# Fitting a nanobody to a MarR family regulator

How does a binder grip a surface that mixes oily side chains with polar and charged ones? Nonpolar groups need close-fitting cover, while amides and carboxylates need partners to replace the water they give up. Our site, on a MarR family winged helix-turn-helix transcriptional regulator from Eubacteriales, poses both problems across helix, strand and loop.

Target sequence: MNTENNATPSIRQAGRLIAYTSHQISRALDACIAAEVHPDLTGMRGLVLGHIVRTVQSGQPLYQRDLEECFRIRRSSVTAMLKAMESAGFITRTPVSQDARLKSLAPTVKGLACYESLERCIAAFERQLRDGVTQADLNALIKTLERLRQNAGTALQRQGAPAQGTNHKE

Starting nanobody: QVQLVESGGGLVQAGGSLRLSCVVSGSISRFGMVGWYRQAPGKQRELVAAIFPGDIKIYVDSVKGRFTISKDNAKKTVYLQMNSLKPEDTADYFCNLRAVYYPGDRVWGQGTQVTVSS

The predicted pose of the binder on its target:
């Protein structure tokens, strides 16, 4: 409601700035992971490895088909990625005796060690990323991002897309 | 505070067996992983076997078929059964607990020495 300062030129619409920032953060993180952990664990492979470890640690089984929904990846792409990760020694895929279409996922010892390095690398990266950001600003940012995510979900529904599993808990 | 006490190490001839025990002062079922690590002189400490909730077990290749990790929740104990021992298995063996959400939150025992003579 306050008047915007029209003397400050800006192409920084919030959504566009968030998208640009996200791409730059992802590139920087991948560079750190490739240098400090493993070049094969950048991008989606690192995320999948982390998801496998955390799911197994929680006591929940994880099957190959669950990744299609969780990461919104086509089945053929999931299969190719998991075969590459298995061949590189990060994970195992084991058919379930009751249903051979189910491939149970678990880390190897190498995969778990790499996950531990990955977590340390991410933690260090997150500390560097937050340099100069107060806790109050971070808290406000999180609240704002949650609101923007909800608004984007509403806009998507208005275009006829299925509702995503948005959860109003923060 | 959670504490770990390892026992069961000792001197054994090649081909022999030992069972290591790791007694936990807290509940094992609240941890995301319990692992056995070993460290030979001059080498880095490395994971040998781990057990996750739901009884998923993993082993380094050099011990598959010879070592078995198991747990007894009632006794708050994690075991490592070591069969067909080789001189290369000589090391200090350590139990380690990891929390699910805090990878840096690890609890280590003081270790138990295993020596395998030829």
């Amino acid at each position: 409601m306050n008047t915007e300062n029209n003397a400050t030129p800006s192409i920084r619409q919030a959504g566009r700035l968030i998208a640009y920032t996200s791409h730059q953060i992802s590139r920087a993180l991948d560079a750190c992971i490739a240098a400090e952990v493993h070049p094969d664990l950048t991008g989606m492979r690192g995320l999948v490895l982390g998801h496998i470890v955390r799911t197994v640690q929680s006591g929940q089984p994880l099957y190959q088909r669950d990744l299609e929904e969780c990461f919104r990846i086509r089945r053929s792409s999931v299969t190719a990625m998991l075969k590459a990760m298995e061949s590189a020694g990060f994970i195992t895929r084991t058919p379930v005796s009751q249903d051979a279409r189910l491939k149970s996922l678990a880390p190897t010892v190498k995969g778990l060690a790499c996950y531990e390095s990955l977590e340390r690398c991410i933690a260090a990266f997150e500390r560097q990323l937050r340099d100069g950001v107060t806790q109050a600003d971070l808290n406000a940012l999180i609240k704002t991002l949650e609101r923007l995510r909800q608004n984007a979900g509403t806009a998507l529904q208005r275009q006829g897309a299925p509702a995503q599993g948005t959860n109003h808990k923060e | 505070q959670v504490q770990l006490v390892e026992s069961g190490g000792g001197l054994v001839q090649a081909g022999g067996s030992l069972r290591l025990s790791c007694v936990v002062s807290g509940s094992i079922s609240r941890f995301g992983m319990v692992g056995w690590y070993r460290q030979a002189p001059g080498k880095q400490r490395e994971l040998v076997a781990a057990i996750f909730p739901g009884d998923i077990k993993i082993y380094v290749d050099s011990v598959k078929g010879r070592f078995t990790i198991s747990k007894d929740n009632a006794k708050k104990t994690v075991y490592l059964q070591m069969n067909s021992l080789k001189p290369e298995d000589t090391a200090d063996y350590f139990c380690n607990l990891r929390a699910v959400y805090y990878p840096g939150d690890r609890v280590w025992g003081q270790g138990t020495q295993v020596t395998v003579s030829s």

All structures and binding outcomes here are computer predictions, not measurements. Residues are numbered sequentially along each chain, without an antibody numbering scheme.

At the start, the binder's CDR2 loop lies against the target's Val56, Gln57, Gly59 and Val109. Binder Met33, in CDR1, meets target Leu112, and framework Leu47 meets Val109. Two CDR3 arginines, Arg98 and Arg106, form salt bridges with target Glu116. Each round mutates the baseline, meaning the best design so far.

## Round 1: Phe52Ile

How does predicted affinity change with Phe52Ile in CDR2? It falls sharply. The binder's phenylalanine rests against target Val56 and Gln57, and with isoleucine the complex can no longer be modelled reliably. Both are hydrophobic, so the ring's size and flat face probably matter. The baseline stays.

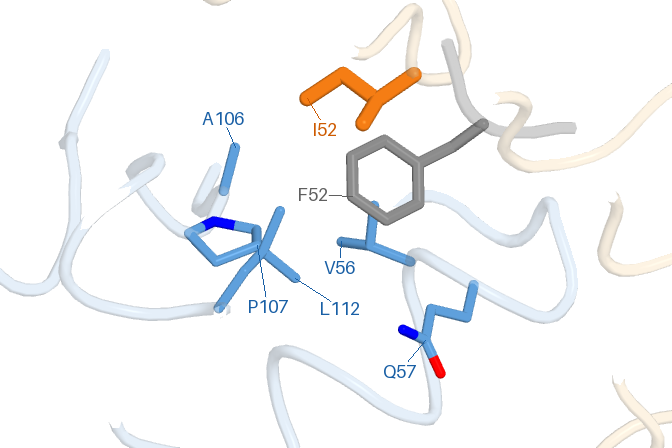
Phe52Ile near target Val56, Gln57 and Leu112, with the old side chain gray, the new one orange and target residues blue. Only one of the repeated predictions is pictured each time, with dashes for its possible hydrogen bonds; a bond that most other predictions lack is treated as absent in the text.

## Round 2: Tyr101Arg

With Tyr101Arg in CDR3, is the binder predicted to hold on any differently? Yes, it holds on better. Neither side chain makes a lasting contact with the target, so the contacts do not explain the gain. Arg101 joins the baseline.

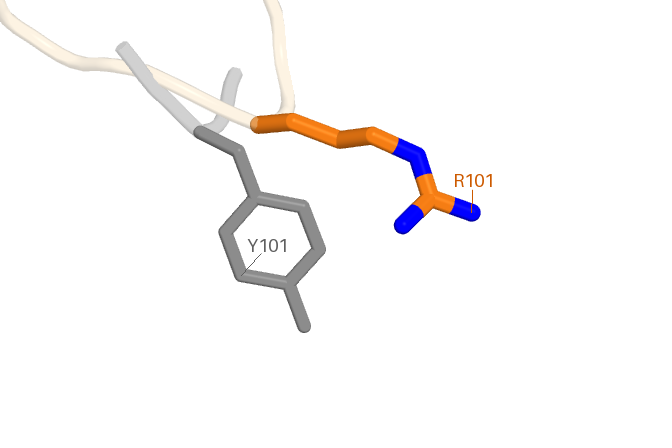
Tyr101Arg, with no target residue near enough to draw.

## Round 3: Arg98Tyr

Gain, loss or no change from Arg98Tyr in CDR3? A large predicted loss. The binder's arginine pairs with target Glu116, whereas the tyrosine variant has no dependable binding pose. Tyrosine can donate a hydrogen bond but lacks the positive charge that this carboxylate seems to call for. We keep Arg98.

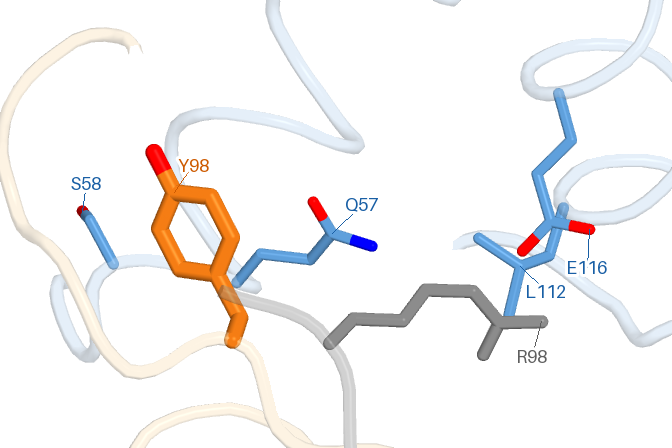
Arg98Tyr near target Gln57, Leu112 and Glu116.

## Round 4: Arg106Gly

What happens to predicted affinity with Arg106Gly, also in CDR3? It holds steady. Glycine gives up the binder's second salt bridge to target Glu116 and makes no stable contact in its place. The two arginines appear unequal in value, with Arg98 perhaps enough to satisfy the glutamate. With nothing gained, the baseline keeps Arg106.

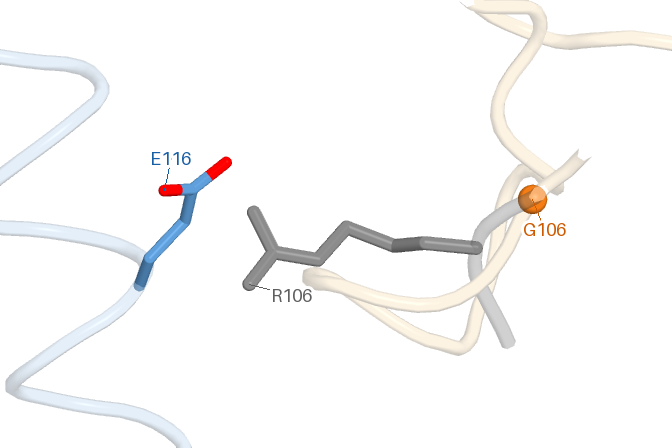
Arg106Gly beside target Glu116.

## Round 5: Gly54Asn

Does Gly54Asn in CDR2 alter the modelled grip? Yes, it loosens. The binder's glycine grazes target Gly59. Asparagine instead brushes target Val56 and Pro61, while binder Ile56 loses its contact with Val56. Adding a side chain may shift a loop that fits best with glycine, and we leave the mutation behind.

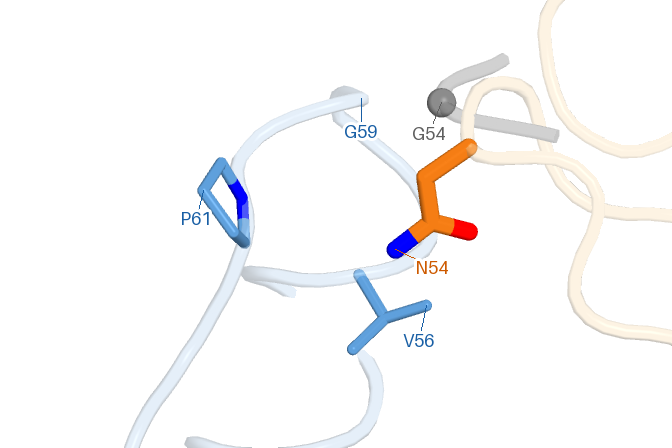
Gly54Asn near target Val56, Gly59 and Pro61.

## Round 6: Met33Ala/Ile56Leu

Is Met33Ala/Ile56Leu, in CDR1 and CDR2, a gain, a loss or neither? Neither, in the prediction. Shortening Met33 removes its contact with target Leu112, leaving alanine only a light touch on Gln57. Leu56 keeps target Val56 and adds Ala106.

Elsewhere, binder Leu47 reaches Leu112, and binder Tyr37 forms a hydrogen bond to Glu116. Gains may offset losses, but the two mutations cannot be judged separately. Neither is carried forward from this round.

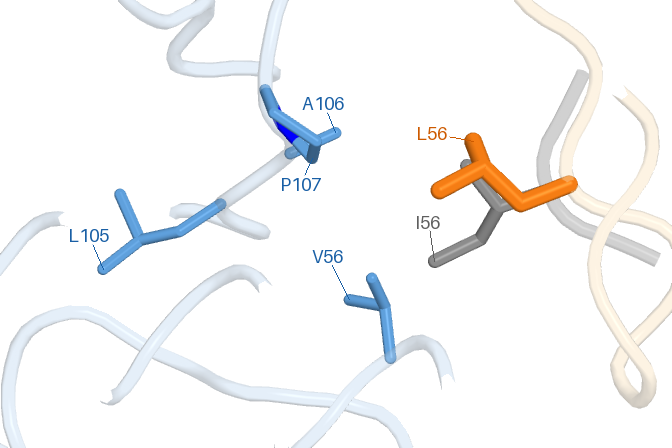
Ile56Leu near target Val56, Ala106 and Pro107.

## Round 7: Arg98Phe/Arg106Glu

How does predicted affinity respond to Arg98Phe/Arg106Glu? It drops steeply, and no trustworthy pose remains. Both binder partners of target Glu116 are gone, and one is replaced by a negative charge that could repel it. The result fits the earlier loss at position 98, though we cannot divide the blame. Both arginines stay.

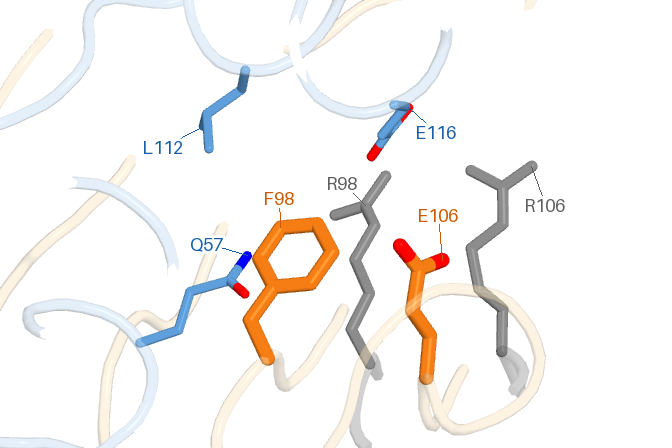
Arg98Phe/Arg106Glu near target Gln57, Leu112 and Glu116.

## Round 8: Ile58Gln

If we swap in Ile58Gln in CDR2, does the predicted hold change? Yes, it weakens greatly. The binder's isoleucine sits against target Val109, and with glutamine the binder's placement becomes uncertain. A polar amide is probably poor cover for a valine, which offers it no side-chain hydrogen bond. Ile58 remains.

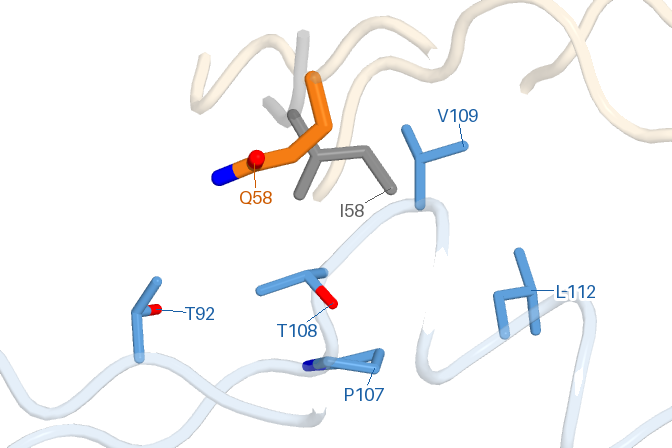
Ile58Gln near target Pro107, Thr108, Val109 and Leu112.

## Round 9: Gly32Pro

Gain, loss or no change from Gly32Pro in CDR1? A large predicted loss. The binder's glycine only skims target Gln57, yet proline leaves no convincing complex. Proline restricts the backbone and removes its amide hydrogen, so it may distort the loop. The baseline is unchanged.

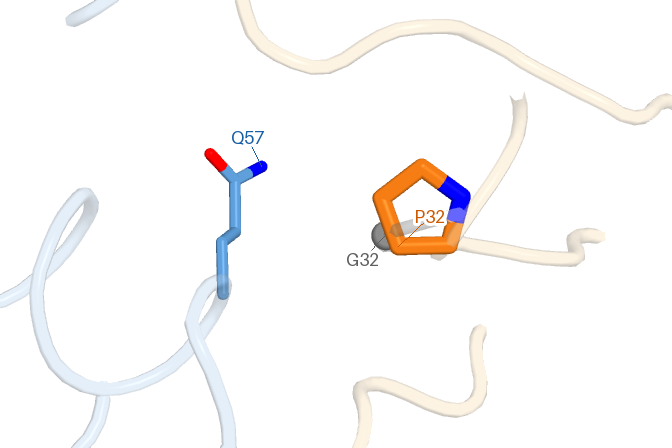
Gly32Pro beside target Gln57.

## Round 10: Pro103Arg

What does Pro103Arg in CDR3 do to predicted affinity? It leaves it about the same. Neither proline nor arginine engages the target consistently, and extra positive charge on this loop evidently need not help. We keep Pro103.

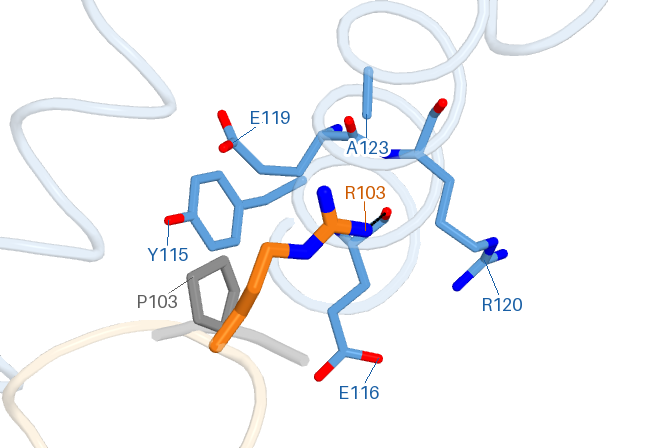
Pro103Arg with target Tyr115, Glu116, Glu119 and Arg120.

## Round 11: Gly32Gln

Is the binder expected to hold on differently with Gly32Gln? Yes, more tightly. Where glycine hardly reaches target Gln57, the binder's new glutamine settles against it. This plausibly fills a gap without proline's constraints on the backbone. Gln32 joins Arg101 in the baseline.

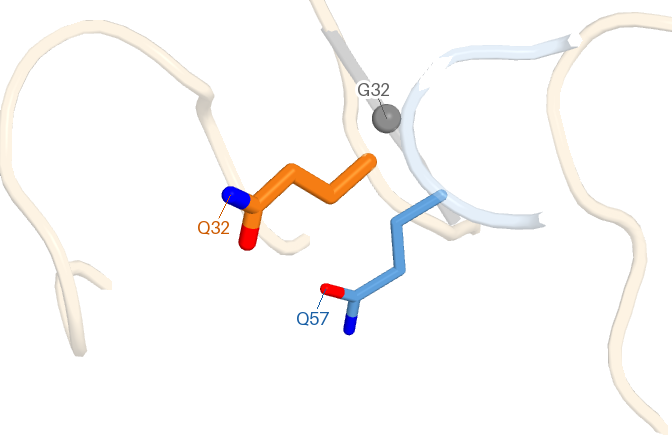
Gly32Gln beside target Gln57.

## Round 12: Ile56Leu/Tyr102Ser

Does Ile56Leu/Tyr102Ser, in CDR2 and CDR3, bring a gain, a loss or no change? A predicted gain. Binder Leu56 again touches target Ala106 as well as Val56, so its different branching seems to cover more nonpolar surface. Position 102 makes no persistent contact as tyrosine or serine.

It is tempting to credit the leucine, but neither mutation is tested alone. Both enter the baseline.

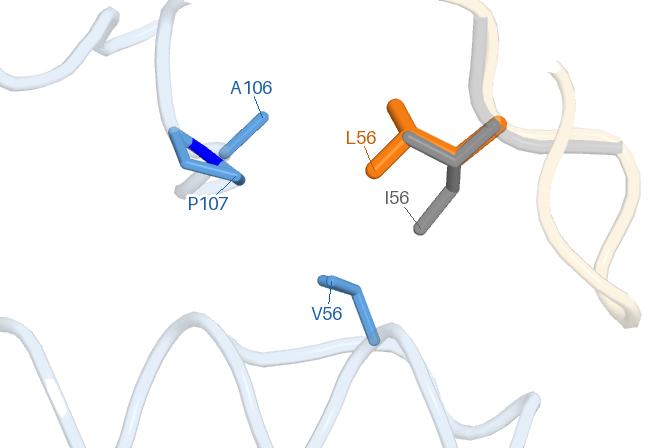
Ile56Leu near target Val56, Ala106 and Pro107.

## Round 13: Gln32Ala

How does predicted affinity move with Gln32Ala? It stays about level. The binder's alanine lies against target Gln57, as the glutamine does. This suggests that the advantage over glycine needs no amide, and that a methyl group supplies enough contact or steadies the loop. The baseline retains Gln32.

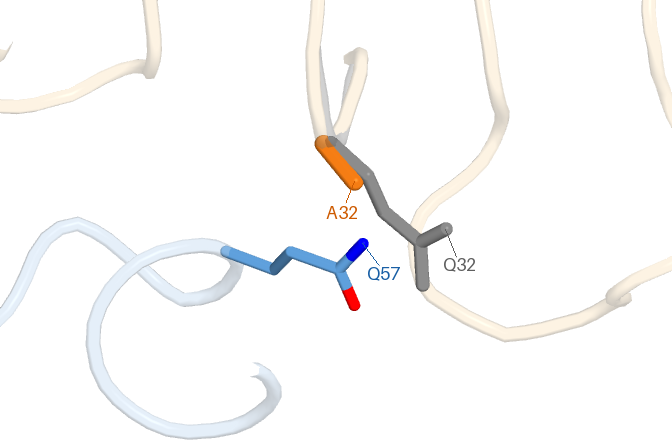
Gln32Ala beside target Gln57.

## Round 14: Met33Asn/Gly54Asn

With Met33Asn/Gly54Asn, does the modelled binder hold on any differently? Yes, it loses some hold. Methionine's hydrophobic contact with target Leu112 gives way to asparagine's glancing touches on Leu112 and Gln57. Binder Asn54 now presses on target Gly59, more closely than glycine does.

Gly54Asn alone was unfavorable on an earlier baseline, so we cannot assume that position 33 causes the loss. Neither mutation is kept.

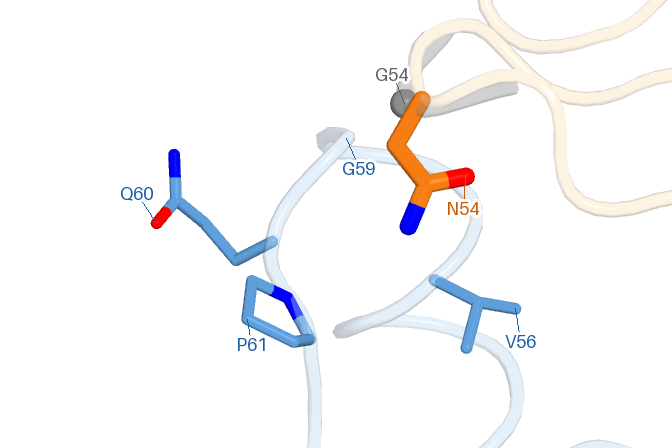
Gly54Asn near target Val56, Gly59 and Pro61.

## Round 15: Pro103Val

Gain, loss or no change from Pro103Val? No real change is predicted. Like proline and arginine, valine finds no regular partner on the target, so this binder position looks tolerant. The baseline stands.

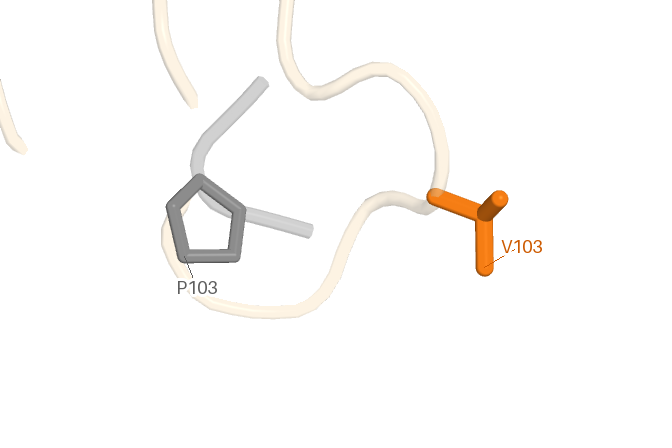
Pro103Val, with the old binder overlaid on the new pose and no target residue near enough to draw.

## Round 16: Phe31Arg/Arg106Gly

What becomes of predicted affinity with Phe31Arg/Arg106Gly, in CDR1 and CDR3? It falls. The binder loses Phe31's faint contact with target Gln57 and Arg106's salt bridge to Glu116, and neither replacement engages the target. Binder Gln32 also leaves Gln57, and Pro53 leaves Gly59. New contacts from binder Phe52 to Pro107 and Val100 to Gln57 apparently fail to compensate.

Arg106Gly alone was neutral earlier, which casts suspicion on Phe31Arg, although the baseline has since changed. We adopt neither.

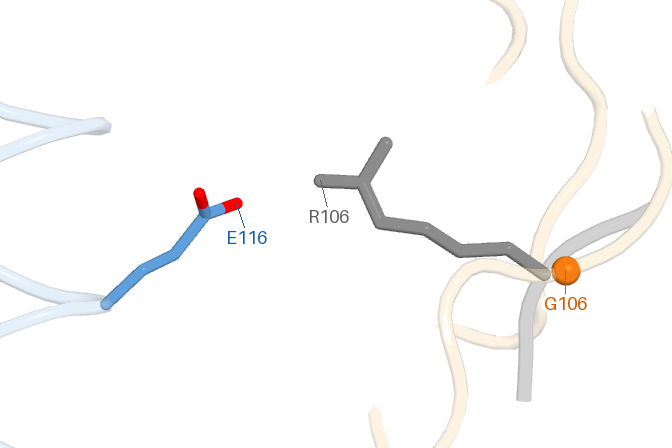
Arg106Gly beside target Glu116.

## Round 17: Pro53His

Does Pro53His in CDR2 change the predicted grip? Yes, it slackens. The binder's proline nestles against target Gln57 and Gly59, while histidine keeps only Gly59. Proline's compact ring probably fits this spot better and may also help shape the loop. Pro53 stays.

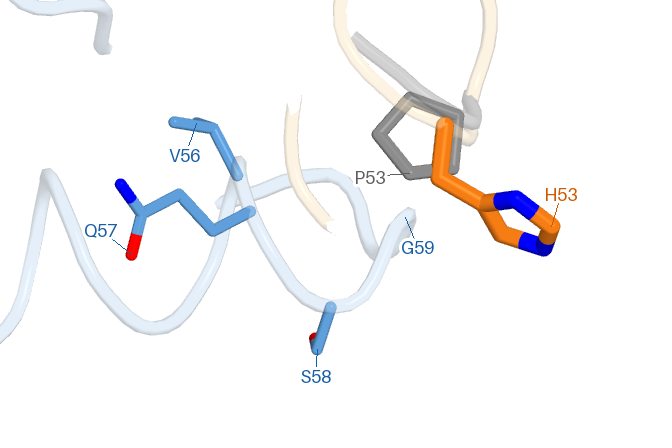
Pro53His near target Val56, Gln57, Ser58 and Gly59.

## The resulting design

The best design is the baseline from round 12, carrying Gly32Gln/Ile56Leu/Tyr101Arg/Tyr102Ser. Its predicted binding is far better than that of the starting nanobody, and its interface is modelled with moderate confidence.

Final nanobody: QVQLVESGGGLVQAGGSLRLSCVVSGSISRFQMVGWYRQAPGKQRELVAAIFPGDLKIYVDSVKGRFTISKDNAKKTVYLQMNSLKPEDTADYFCNLRAVRSPGDRVWGQGTQVTVSS

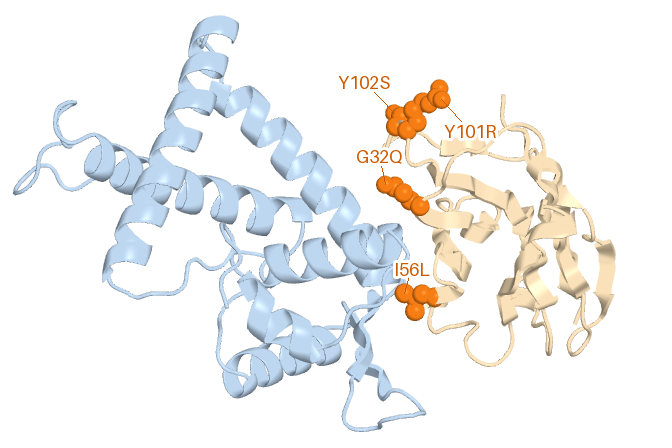
The whole final complex, with the target pale blue, the binder pale orange and side chains that differ from the start as orange spheres.

## What this target wants from a binder

The predictions favor hydrophobic cover for the target's nonpolar residues. The clearest cases are an aromatic ring at binder position 52, against Val56 and Gln57, and a nonpolar side chain such as isoleucine at 58, against Val109. Binder Leu47 and Val60 also meet Val109, Met33 meets Leu112, and Leu56 spans Val56 and Ala106, though their individual worth is unresolved.

Around target Gln57 and Gly59, the predictions favor proline at binder position 53, glycine at 54, and glutamine or alanine at 32. For target Glu116 they favor arginine at binder position 98, while the second salt bridge, from Arg106, looks dispensable on its own. Arg101 helps for reasons the contacts do not reveal, Ser102 is supported only together with Leu56, and position 103 tolerates both replacements tried.

The changes to avoid, as modelled, are above all losing the ring at 52 or the positive charge at 98, placing a polar amide at 58, and putting proline at 32. Histidine at 53 and asparagine at 54 carry smaller predicted costs.